A tryptophan stands out among the mostly charged and polar residues of a largely helical site on the C-terminal domain of VPS28 (vacuolar protein sorting-associated protein 28) from Dictyostelium discoideum. This domain is the target, and the binder is an antibody Fv.

Target sequence: AMAKNVAEAVQLFITTMDSIRLKLVSVDGIYPLLSDLMESLNKNQWLGPTFEGKEKIKNWISILNQMKATDELDDDQSRQLLFDLDNSYNIFYKAIK

Starting Fv: VH: EVQLVQSGAEVKKPGASVKVSCKASGYTFTKTLMHWVRQAPGQGLEWIGHISLNVGIITYRRKFQGRVTMTADTSTSTVYMELSSLRSEDTAVYYCARDLPDTIAFFFAYWGQGTLVTVSS VL: DVQVTQSPSSLSASVGDRVTITCRSSQSLEDSRIKNGFSWYLHKPGKAPQLLIYEVSKRASGVPDRFSGSGSGTDFTLTISSLQPEDFATYYCQQTYSGPTTFGQGTKVEIK

Modelled complex:
């Protein structure tokens, strides 16, 4: 169960970052990935309440929820989101024993 | 524990500006959103917008766009909301608020004590 | 913007009564990107609002069992099973499913 939850989170991190690298950055495309990632991270309770990556992802989800479904992230937003996801992934990965 | 302490009540004339502060403690200030919500006398609650220091994005409700400015001072863990071109209908209690950290939606679990802004001639 | 309308706007009740407050959204929220984006707040004069129910039916920390929430689509309900003296207040619903988050106009619960 723990190994499956970790694998799920890794898959969602990579899929989401790859979508951004491919410039698939519409709100209706990215929002479900970030929402799924947040839910997956919540299943990994061993991370504890202070996992910084969840807070960054939540902030992005909250921002996207105020945008129209067909809006796209611009290049600056895409670059920042990718940076935030990469940092969160590295922290998550290092926390796995 | 999370604490949000706001600046004191203000009385302003129409056309002036007001700047309300909200000092945060008990959490990492730069990692989450700070929201502003107001309540006019005899009215319900109205969301004004939020500032995200974590991602550097500020969102204003369309109704307030052009009149509201949100800023922050990370050295003092303080967020500010400035409302310009004040009118009598801007008379309200203004709250800062933080949402629940583990949800993906805005559920305001932590509130400042409120700041009464009165606009009268 | 999605509007939410509470009913009743006020009510009088006695300690021990069962109280039901409803909110209706201006459009169905079933297909929203956010799931369970509905909450309830308690508000007393001179105090900050207090979150009671979030994600439709979850009680916030420290909120007694007598408070419960339910609903879907357009119709959402807060129930207080046995009203206590500290429950006389104004209650607000909130949708945070879509667009800017919006609140109901409030329901004032008064001592009969």
């Amino acid at each position: 169960a723990m190994a499956k939850n970790v694998a799920e989170a890794v898959q969602l991190f990579i899929t989401t970052m790859d979508s951004i690298r491919l410039k698939l950055v519409s709100v209706d495309g990215i929002y479900p990935l970030l929402s799924d990632l947040m839910e997956s991270l919540n299943k990994n309770q061993w991370l504890g309440p202070t996992f910084e990556g969840k807070e960054k992802i939540k902030n992005w989800i909250s921002i996207l929820n105020q945008m129209k479904a067909t809006d796209e992230l611009d290049d600056d937003q895409s670059r920042q989101l990718l940076f935030d996801l990469d940092n969160s992934y590295n922290i998550f990965y290092k926390a796995i024993k | 524990e999370v604490q949000l302490v706001q600046s004191g009540a203000e009385v302003k004339k129409p056309g002036a500006s007001v700047k309300v502060s909200c000092k945060a403690s008990g959490y990492t200030f730069t990692k989450t959103l700070m929201h502003w919500v107001r309540q006019a006398p005899g009215q319900g609650l109205e969301w004004i917008g939020h500032i995200s220091l974590n991602v550097g994005i500020i969102t204003y409700r369309r109704k307030f766009q052009g009149r509201v400015t949100m800023t922050a001072d990370t050295s003092t863990s303080t967020v500010y909301m400035e409302l310009s071109s004040l009118r009598s209908e801007d008379t309200a209690v203004y709250y800062c608020a933080r949402d629940l950290p583990d949800t993906i939606a805005f559920f305001f679990a932590y509130w400042g004590q409120g700041t009464l802004v009165t606009v009268s001639s | 913007d999605v509007q939410v309308t509470q009913s009743p706007s006020s009510l009088s009740a006695s300690v021990g009564d069962r109280v039901t407050i409803t909110c209706r959204s201006s459009q169905s929220l079933e297909d929203s990107r956010i799931k369970n984006g509905f909450s309830w707040y308690l508000h007393k004069p001179g105090k900050a609002p207090q979150l009671l129910i979030y994600e439709v039916s979850k009680r916030a920390s420290g909120v007694p069992d007598r408070f419960s929430g339910s609903g879907s689509g357009t119709d959402f309900t807060l129930t207080i099973s046995s009203l206590q003296p500290e429950d006389f207040a104004t209650y607000y619903c909130q949708q945070t499913y879509s667009g800017p988050t919006t609140f109901g106009q409030g329901t004032k619960v008064e001592i009969k």

All structures and binding effects described here are computed, and none has been measured. Binder residues are marked VH or VL and numbered sequentially along each chain. Each mutant is made from the current lead, the best design so far, and compared with it.

What happens if two loop residues grow, through VH T32Y in CDR-H1 and VH V55L in CDR-H2? Predicted affinity is lower, and the starting Fv remains the current lead. Neither design can be placed reliably on the target, so there are no trustworthy contacts to explain the result.

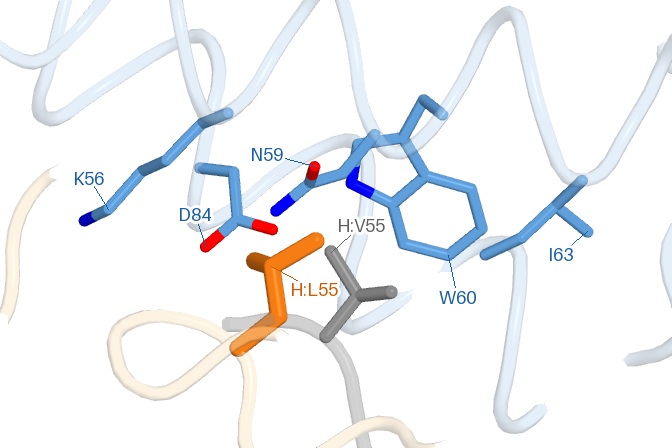
VH V55L near target K56, N59 and W60, with the old side chain in gray, the new one in orange and target residues in blue. Dashes in these pictures mark polar contacts in a single prediction; a bond that most other predictions lack is treated as absent in the text.

How does VH V55L fare alongside VH N54W and VL T96S? The combination is predicted to be deleterious. It adds hydrophobic bulk to CDR-H2 and takes a methyl group from CDR-L3, but with the binding geometry unresolved, no one change can be blamed.

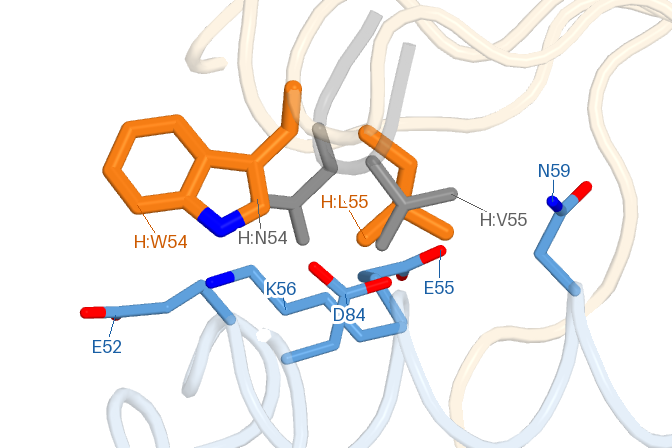
VH V55L and N54W near target E55, K56 and N59, with the old binder laid onto the new pose.

What if VH L33A alone trims a CDR-H1 leucine to a methyl group? Predicted affinity is lower again. The larger side chain may offer useful hydrophobic surface, though there is no dependable pose to confirm it.

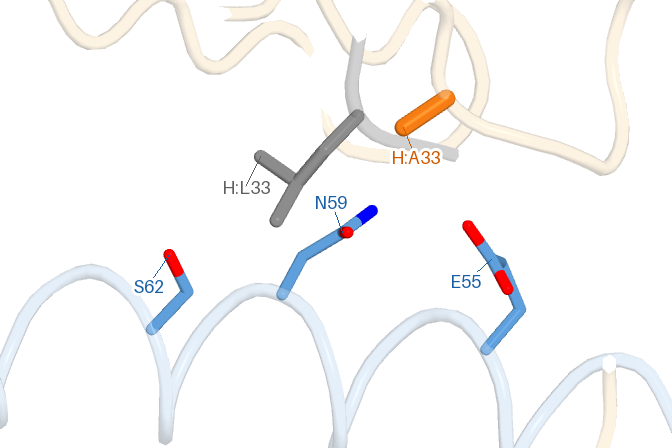
VH L33A with target E55, N59 and S62.

What comes of the polar changes VH N54R, VL R33K and VL T96Q? Predicted affinity is probably lower. CDR-H2 gains a positive charge, CDR-L1 keeps one and CDR-L3 gains an amide, yet the Fv still has no clear placement.

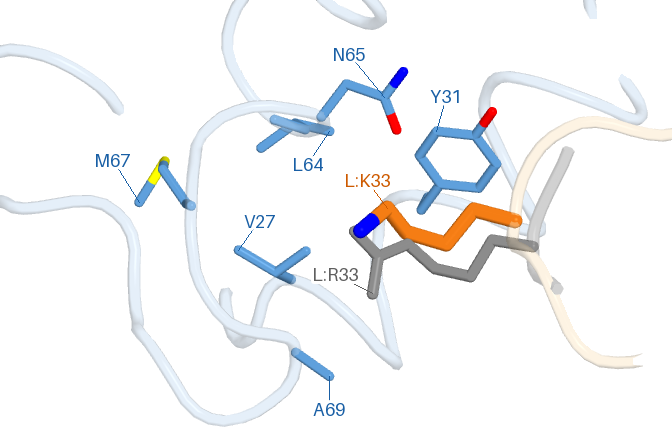
VL R33K with target V27, Y31, L64 and M67.

How about two tryptophans, VH T103W in CDR-H3 and VL R33W, together with VH I57M in CDR-H2? The set is predicted to be deleterious, though with some doubt. Large rings and a flexible methionine can bury much surface, but no reliable interface forms around them.

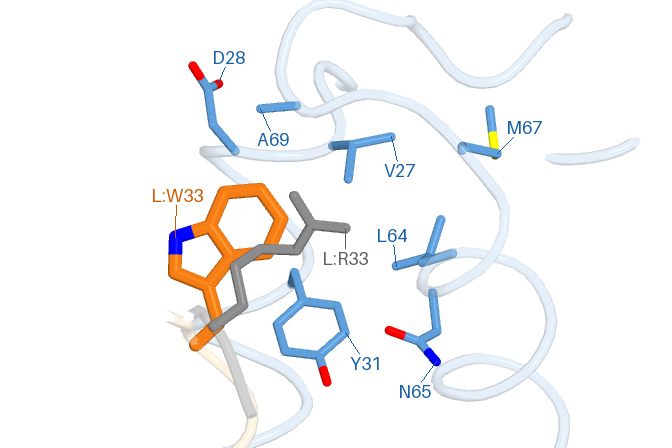
VL R33W with target V27, D28 and Y31.

What if CDR-H1 takes VH K31D and L33N? This mutant has lower predicted affinity. One change reverses a charge and the other makes a hydrophobic position polar. The result fits a preference for leucine at VH 33, although the changes are not separated and their contacts are unknown.

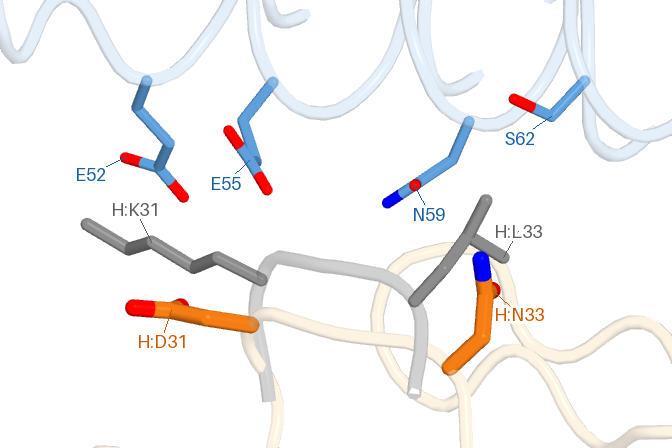
VH K31D and L33N with target E52, E55, N59 and S62.

Does shortening a CDR-H3 side chain with VH I104A matter? It is predicted to be neutral, and isoleucine stays. Since the pose is uncertain with either residue, this says little about the position's role in a well-formed interface.

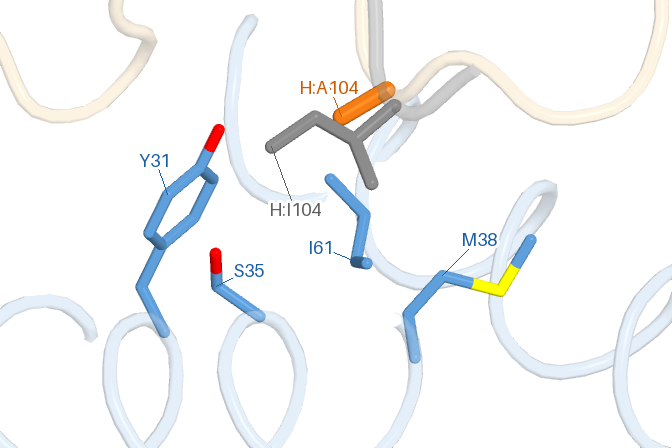
VH I104A with target Y31, S35, M38 and I61.

What does VH P101E do in the same loop? Predicted affinity is about the same, so the change is not kept. Trading rigid proline for a flexible acid leaves the orientation of the Fv unsettled.

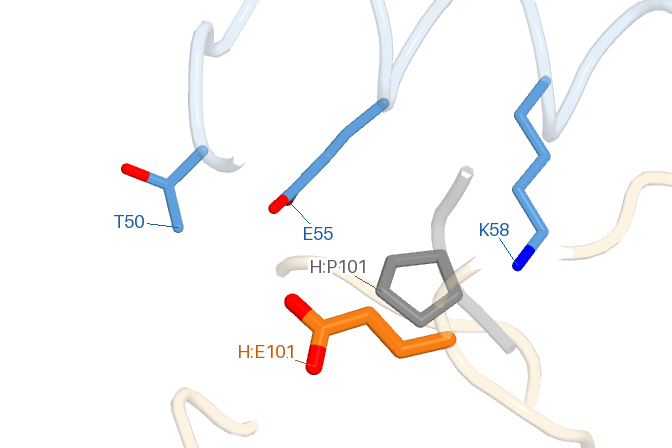
VH P101E with target T50, E55 and K58.

How does CDR-H2 respond to VH I57F? The change is predicted to be deleterious. Both residues are hydrophobic, which suggests that size or shape matters here, but no reliable contacts show how.

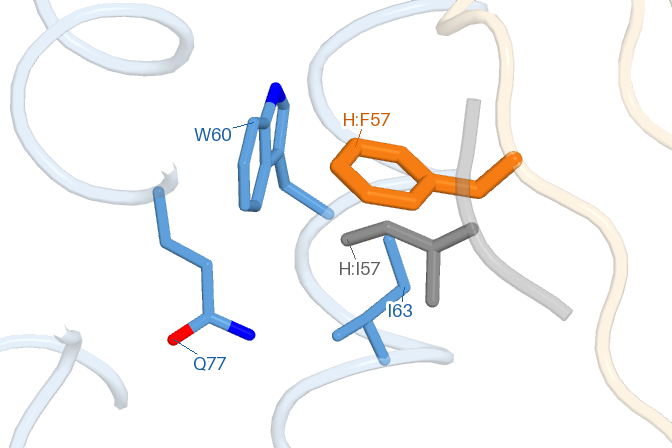
VH I57F with target W60, I63 and Q77.

And VH V55P, two positions away? Predicted affinity is lower. Proline restricts the backbone and removes its amide hydrogen, so it may distort the loop, an inference from chemistry alone while the complex remains ill-defined.

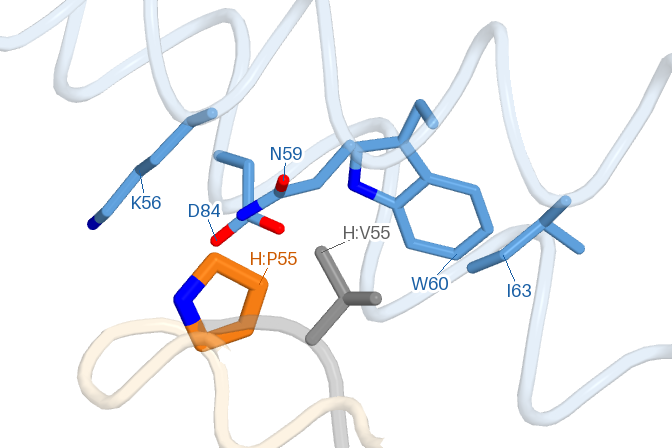
VH V55P with target K56, N59, W60 and I63.

What follows from combining VH K31H, VH V55Y and VL R33D? Together they are predicted to be deleterious. Two basic residues are replaced and VH 55 gains a large ring, with no credible pose to tell the effects apart. The starting Fv is still the current lead.

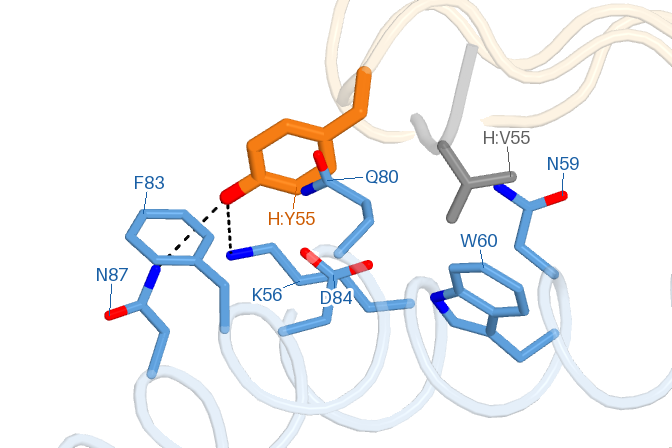
VH V55Y with target K56, W60, Q80 and D84.

What if VH T103E puts an acid in CDR-H3? Predicted affinity is higher, and this mutant becomes the current lead. The Fv now takes a well-defined pose, in which the backbone of VH E103 hydrogen-bonds to target K58. A backbone bond does not by itself explain a preference for glutamate. The negative charge may suit the neighborhood of that lysine, or the new residue may favor a suitable loop shape.

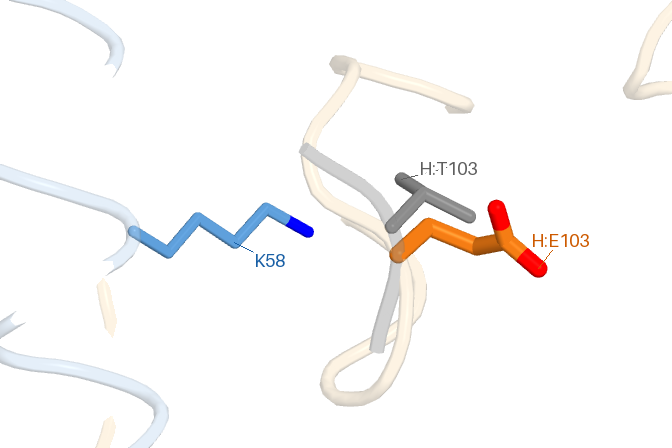
VH T103E with target K58.

What do VH V55I, D99E and F106I do on this background? Predicted affinity is far higher, and all three pass into the current lead. In CDR-H3, VH D99 already forms a salt bridge with target K58. Glutamate, one methylene longer, keeps that bridge and also hydrogen-bonds to target S62. VH F106 rests only against target S62, whereas isoleucine fits against S62, N65 and Q66.

In CDR-H2, VH I55 retains valine's contacts with target N59 and W60 but loses K56. Elsewhere, VH I104 gains packing with target Y31 and E39, and VL I34 also meets Y31. The broader contacts at VH 99 and 106 plausibly account for the gain, though neither change is tested alone.

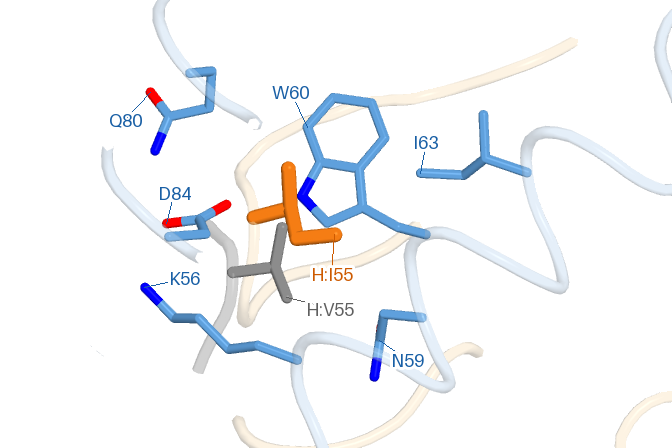
VH V55I with target K56, N59, W60 and I63.

What is the effect of VH K31H with VL R33V and G99H? The set is predicted to be neutral and is not carried forward. VH H31 keeps lysine's contacts with target E55 and N59 and adds a hydrogen bond to E55. VL R33 lies against target V27 and Y31 and bonds to the backbone of L64 and M67; valine gives up those bonds and sits against target D28, Y31 and P32.

In CDR-L3, VL H99 exchanges glycine's backbone bond with target N65 for hydrogen bonds to Q66 and packing with Q66 and M67. Meanwhile, VH L33 and N54 gain hydrogen bonds, VH S52 loses its bond to target N59, and VH I104 loses packing with target Y31 and E39. Gains and losses appear to cancel.

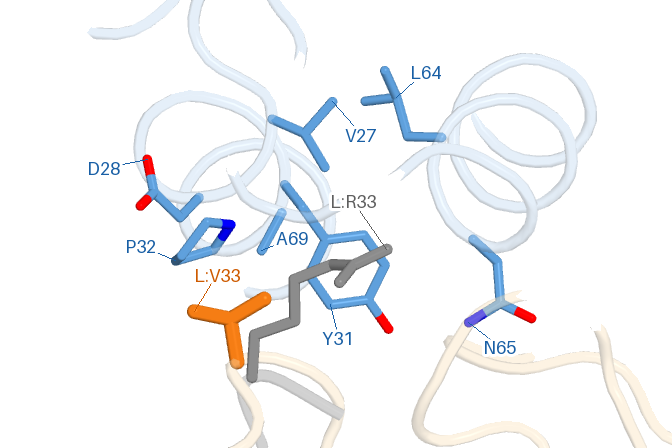
VL R33V with target D28, Y31, P32 and L64.

What if three side chains shrink, through VH K31N, L33A and I55T? Predicted affinity is far lower, and the current lead stands. VH N31 leaves target E55 and N59 for a hydrogen bond to E52 and contact with K56. Where VH L33 fits against target N59 and S62, alanine only grazes N59. VH T55 keeps target W60 but loses N59, and brings a hydroxyl to a hydrophobic position.

All three changes thus loosen contact with target N59, a likely reason for the loss. New contacts elsewhere, including a hydrogen bond from VH N54 to target D84, do not make up for it.

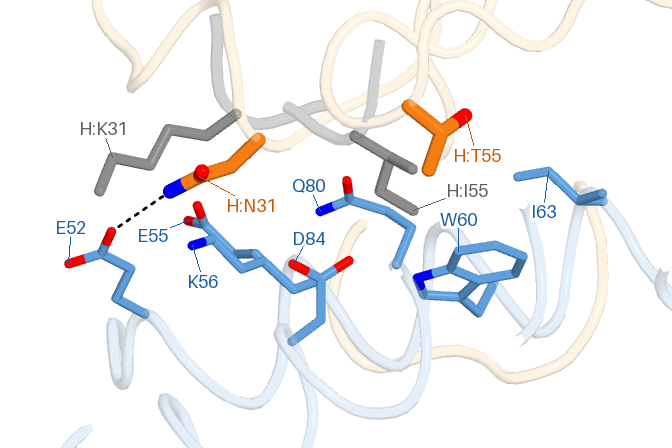
VH I55T and K31N with target E52, E55, K56 and W60.

How does VH H50Y fare when paired with a return to valine, VH I55V? The pair is predicted to be slightly beneficial and joins the current lead. VH H50 touches target I63, and the longer tyrosine spans both I63 and Q66. Valine keeps target N59 and W60 and adds I63, a good match for a small hydrophobic side chain.

VH N54 gains hydrogen bonds to target K56, and the backbone of VH I106 bonds to target N65. However, VH I104 loses packing with target Y31, M38 and I61, which may be why the gain is small. The credit belongs to the pair.

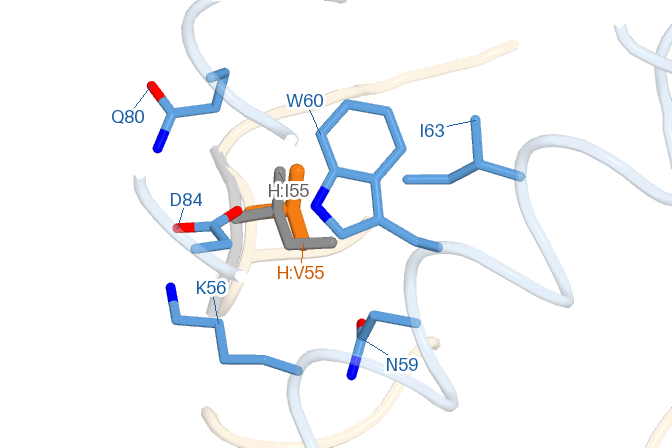
VH I55V with target N59, W60 and I63.

What about VH I106A together with VL K35Y in CDR-L1? Predicted affinity is lower, so neither is kept. Isoleucine covers target S62, N65 and Q66, while alanine merely brushes the last two and lacks the backbone bond to N65. VL K35 forms a salt bridge with target D36, whereas uncharged tyrosine finds no lasting partner. The bridge from VH K31 to target E52 also disappears, although VH I104 gains contacts with target I61 and N65. Lost packing and lost charge pairing could both contribute.

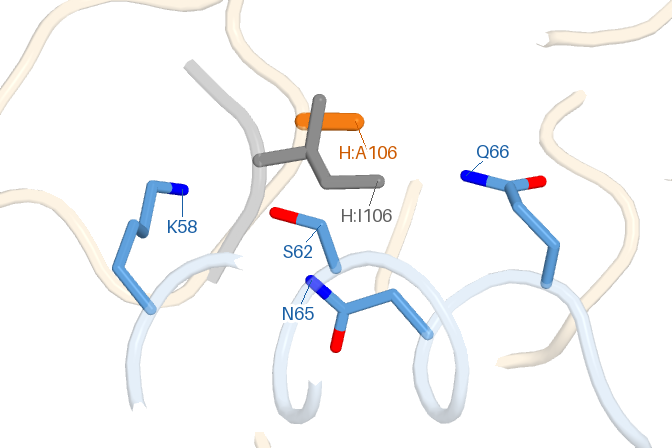
VH I106A with target S62, N65 and Q66.

What results from VH N54W with VL K35E and S98I? The combination is predicted to be strongly deleterious. VH W54 still lies against target K56 and N59 but loses asparagine's hydrogen bonds to K56. VL E35 carries the same charge as target D36, and the salt bridge gives way to no stable contact.

In CDR-L3, VL S98 hardly reaches target N65, whereas isoleucine meets V27, Y31, K68 and A69. Yet target K68 loses its salt bridge with VL D1 and sits near the like-charged VH R62. The added packing seems a poor exchange for these polar interactions.

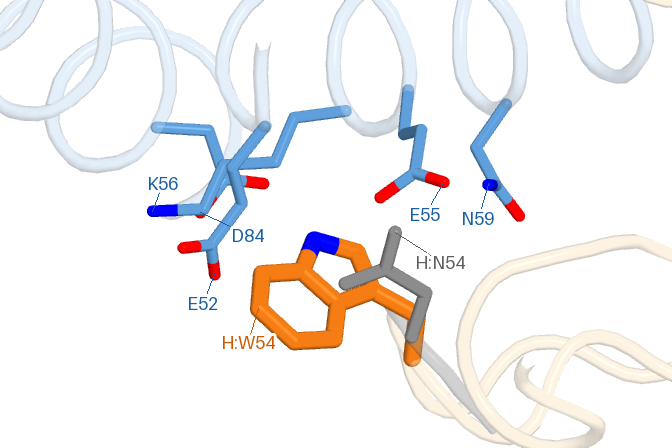
VH N54W with target E55, K56 and N59.

The best design overall carries VH H50Y, D99E, T103E and F106I, with VH 55 back at its original valine. Its predicted affinity is far higher than that of the starting Fv, and its interface is modelled with confidence.

Final Fv: VH: EVQLVQSGAEVKKPGASVKVSCKASGYTFTKTLMHWVRQAPGQGLEWIGYISLNVGIITYRRKFQGRVTMTADTSTSTVYMELSSLRSEDTAVYYCARELPDEIAIFFAYWGQGTLVTVSS VL: DVQVTQSPSSLSASVGDRVTITCRSSQSLEDSRIKNGFSWYLHKPGKAPQLLIYEVSKRASGVPDRFSGSGSGTDFTLTISSLQPEDFATYYCQQTYSGPTTFGQGTKVEIK

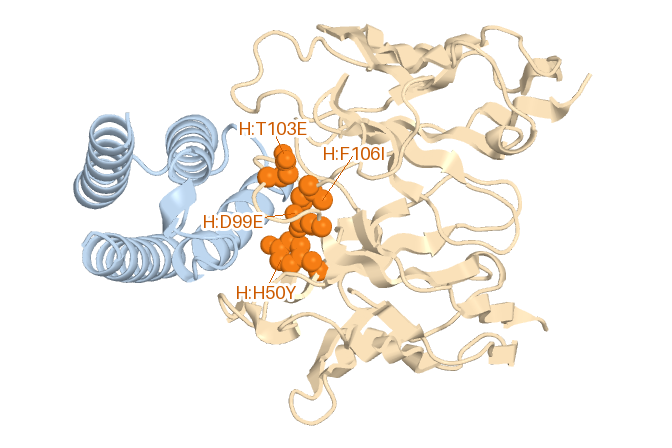
The whole final complex, with the target in pale blue, the binder in pale orange and side chains that differ from the start as orange spheres.

The predictions favor a binder that follows the target helix from K54 to Q66, pairing its charges and fitting closely around its uncharged residues. In CDR-H3, that means acids: VH E99 pairs with target K58 and bonds to S62, VH D102 pairs with target K54, and VH T103E is the only change predicted to be beneficial in isolation. Isoleucine at VH 106 and tyrosine at VH 50 cover target S62, I63, N65 and Q66, though their support comes from combined changes.

Around target N59, W60 and I63, the predictions favor aliphatic side chains: leucine at VH 33, valine or isoleucine at VH 55 and isoleucine at VH 57, with VH N54 hydrogen-bonding to target K56 beside them. Salt bridges from VH K31, VL K35 and VL D1 to target E52, D36 and K68, respectively, extend the interface, as do CDR-L3 backbone bonds to target N65 through K68.

Single changes argue against alanine at VH 33, proline at VH 55 and phenylalanine at VH 57. Combined changes also caution against bulky residues at VH 54, leucine, tyrosine or threonine at VH 55, alanine at VH 106, and giving up the positive charge at VL 35.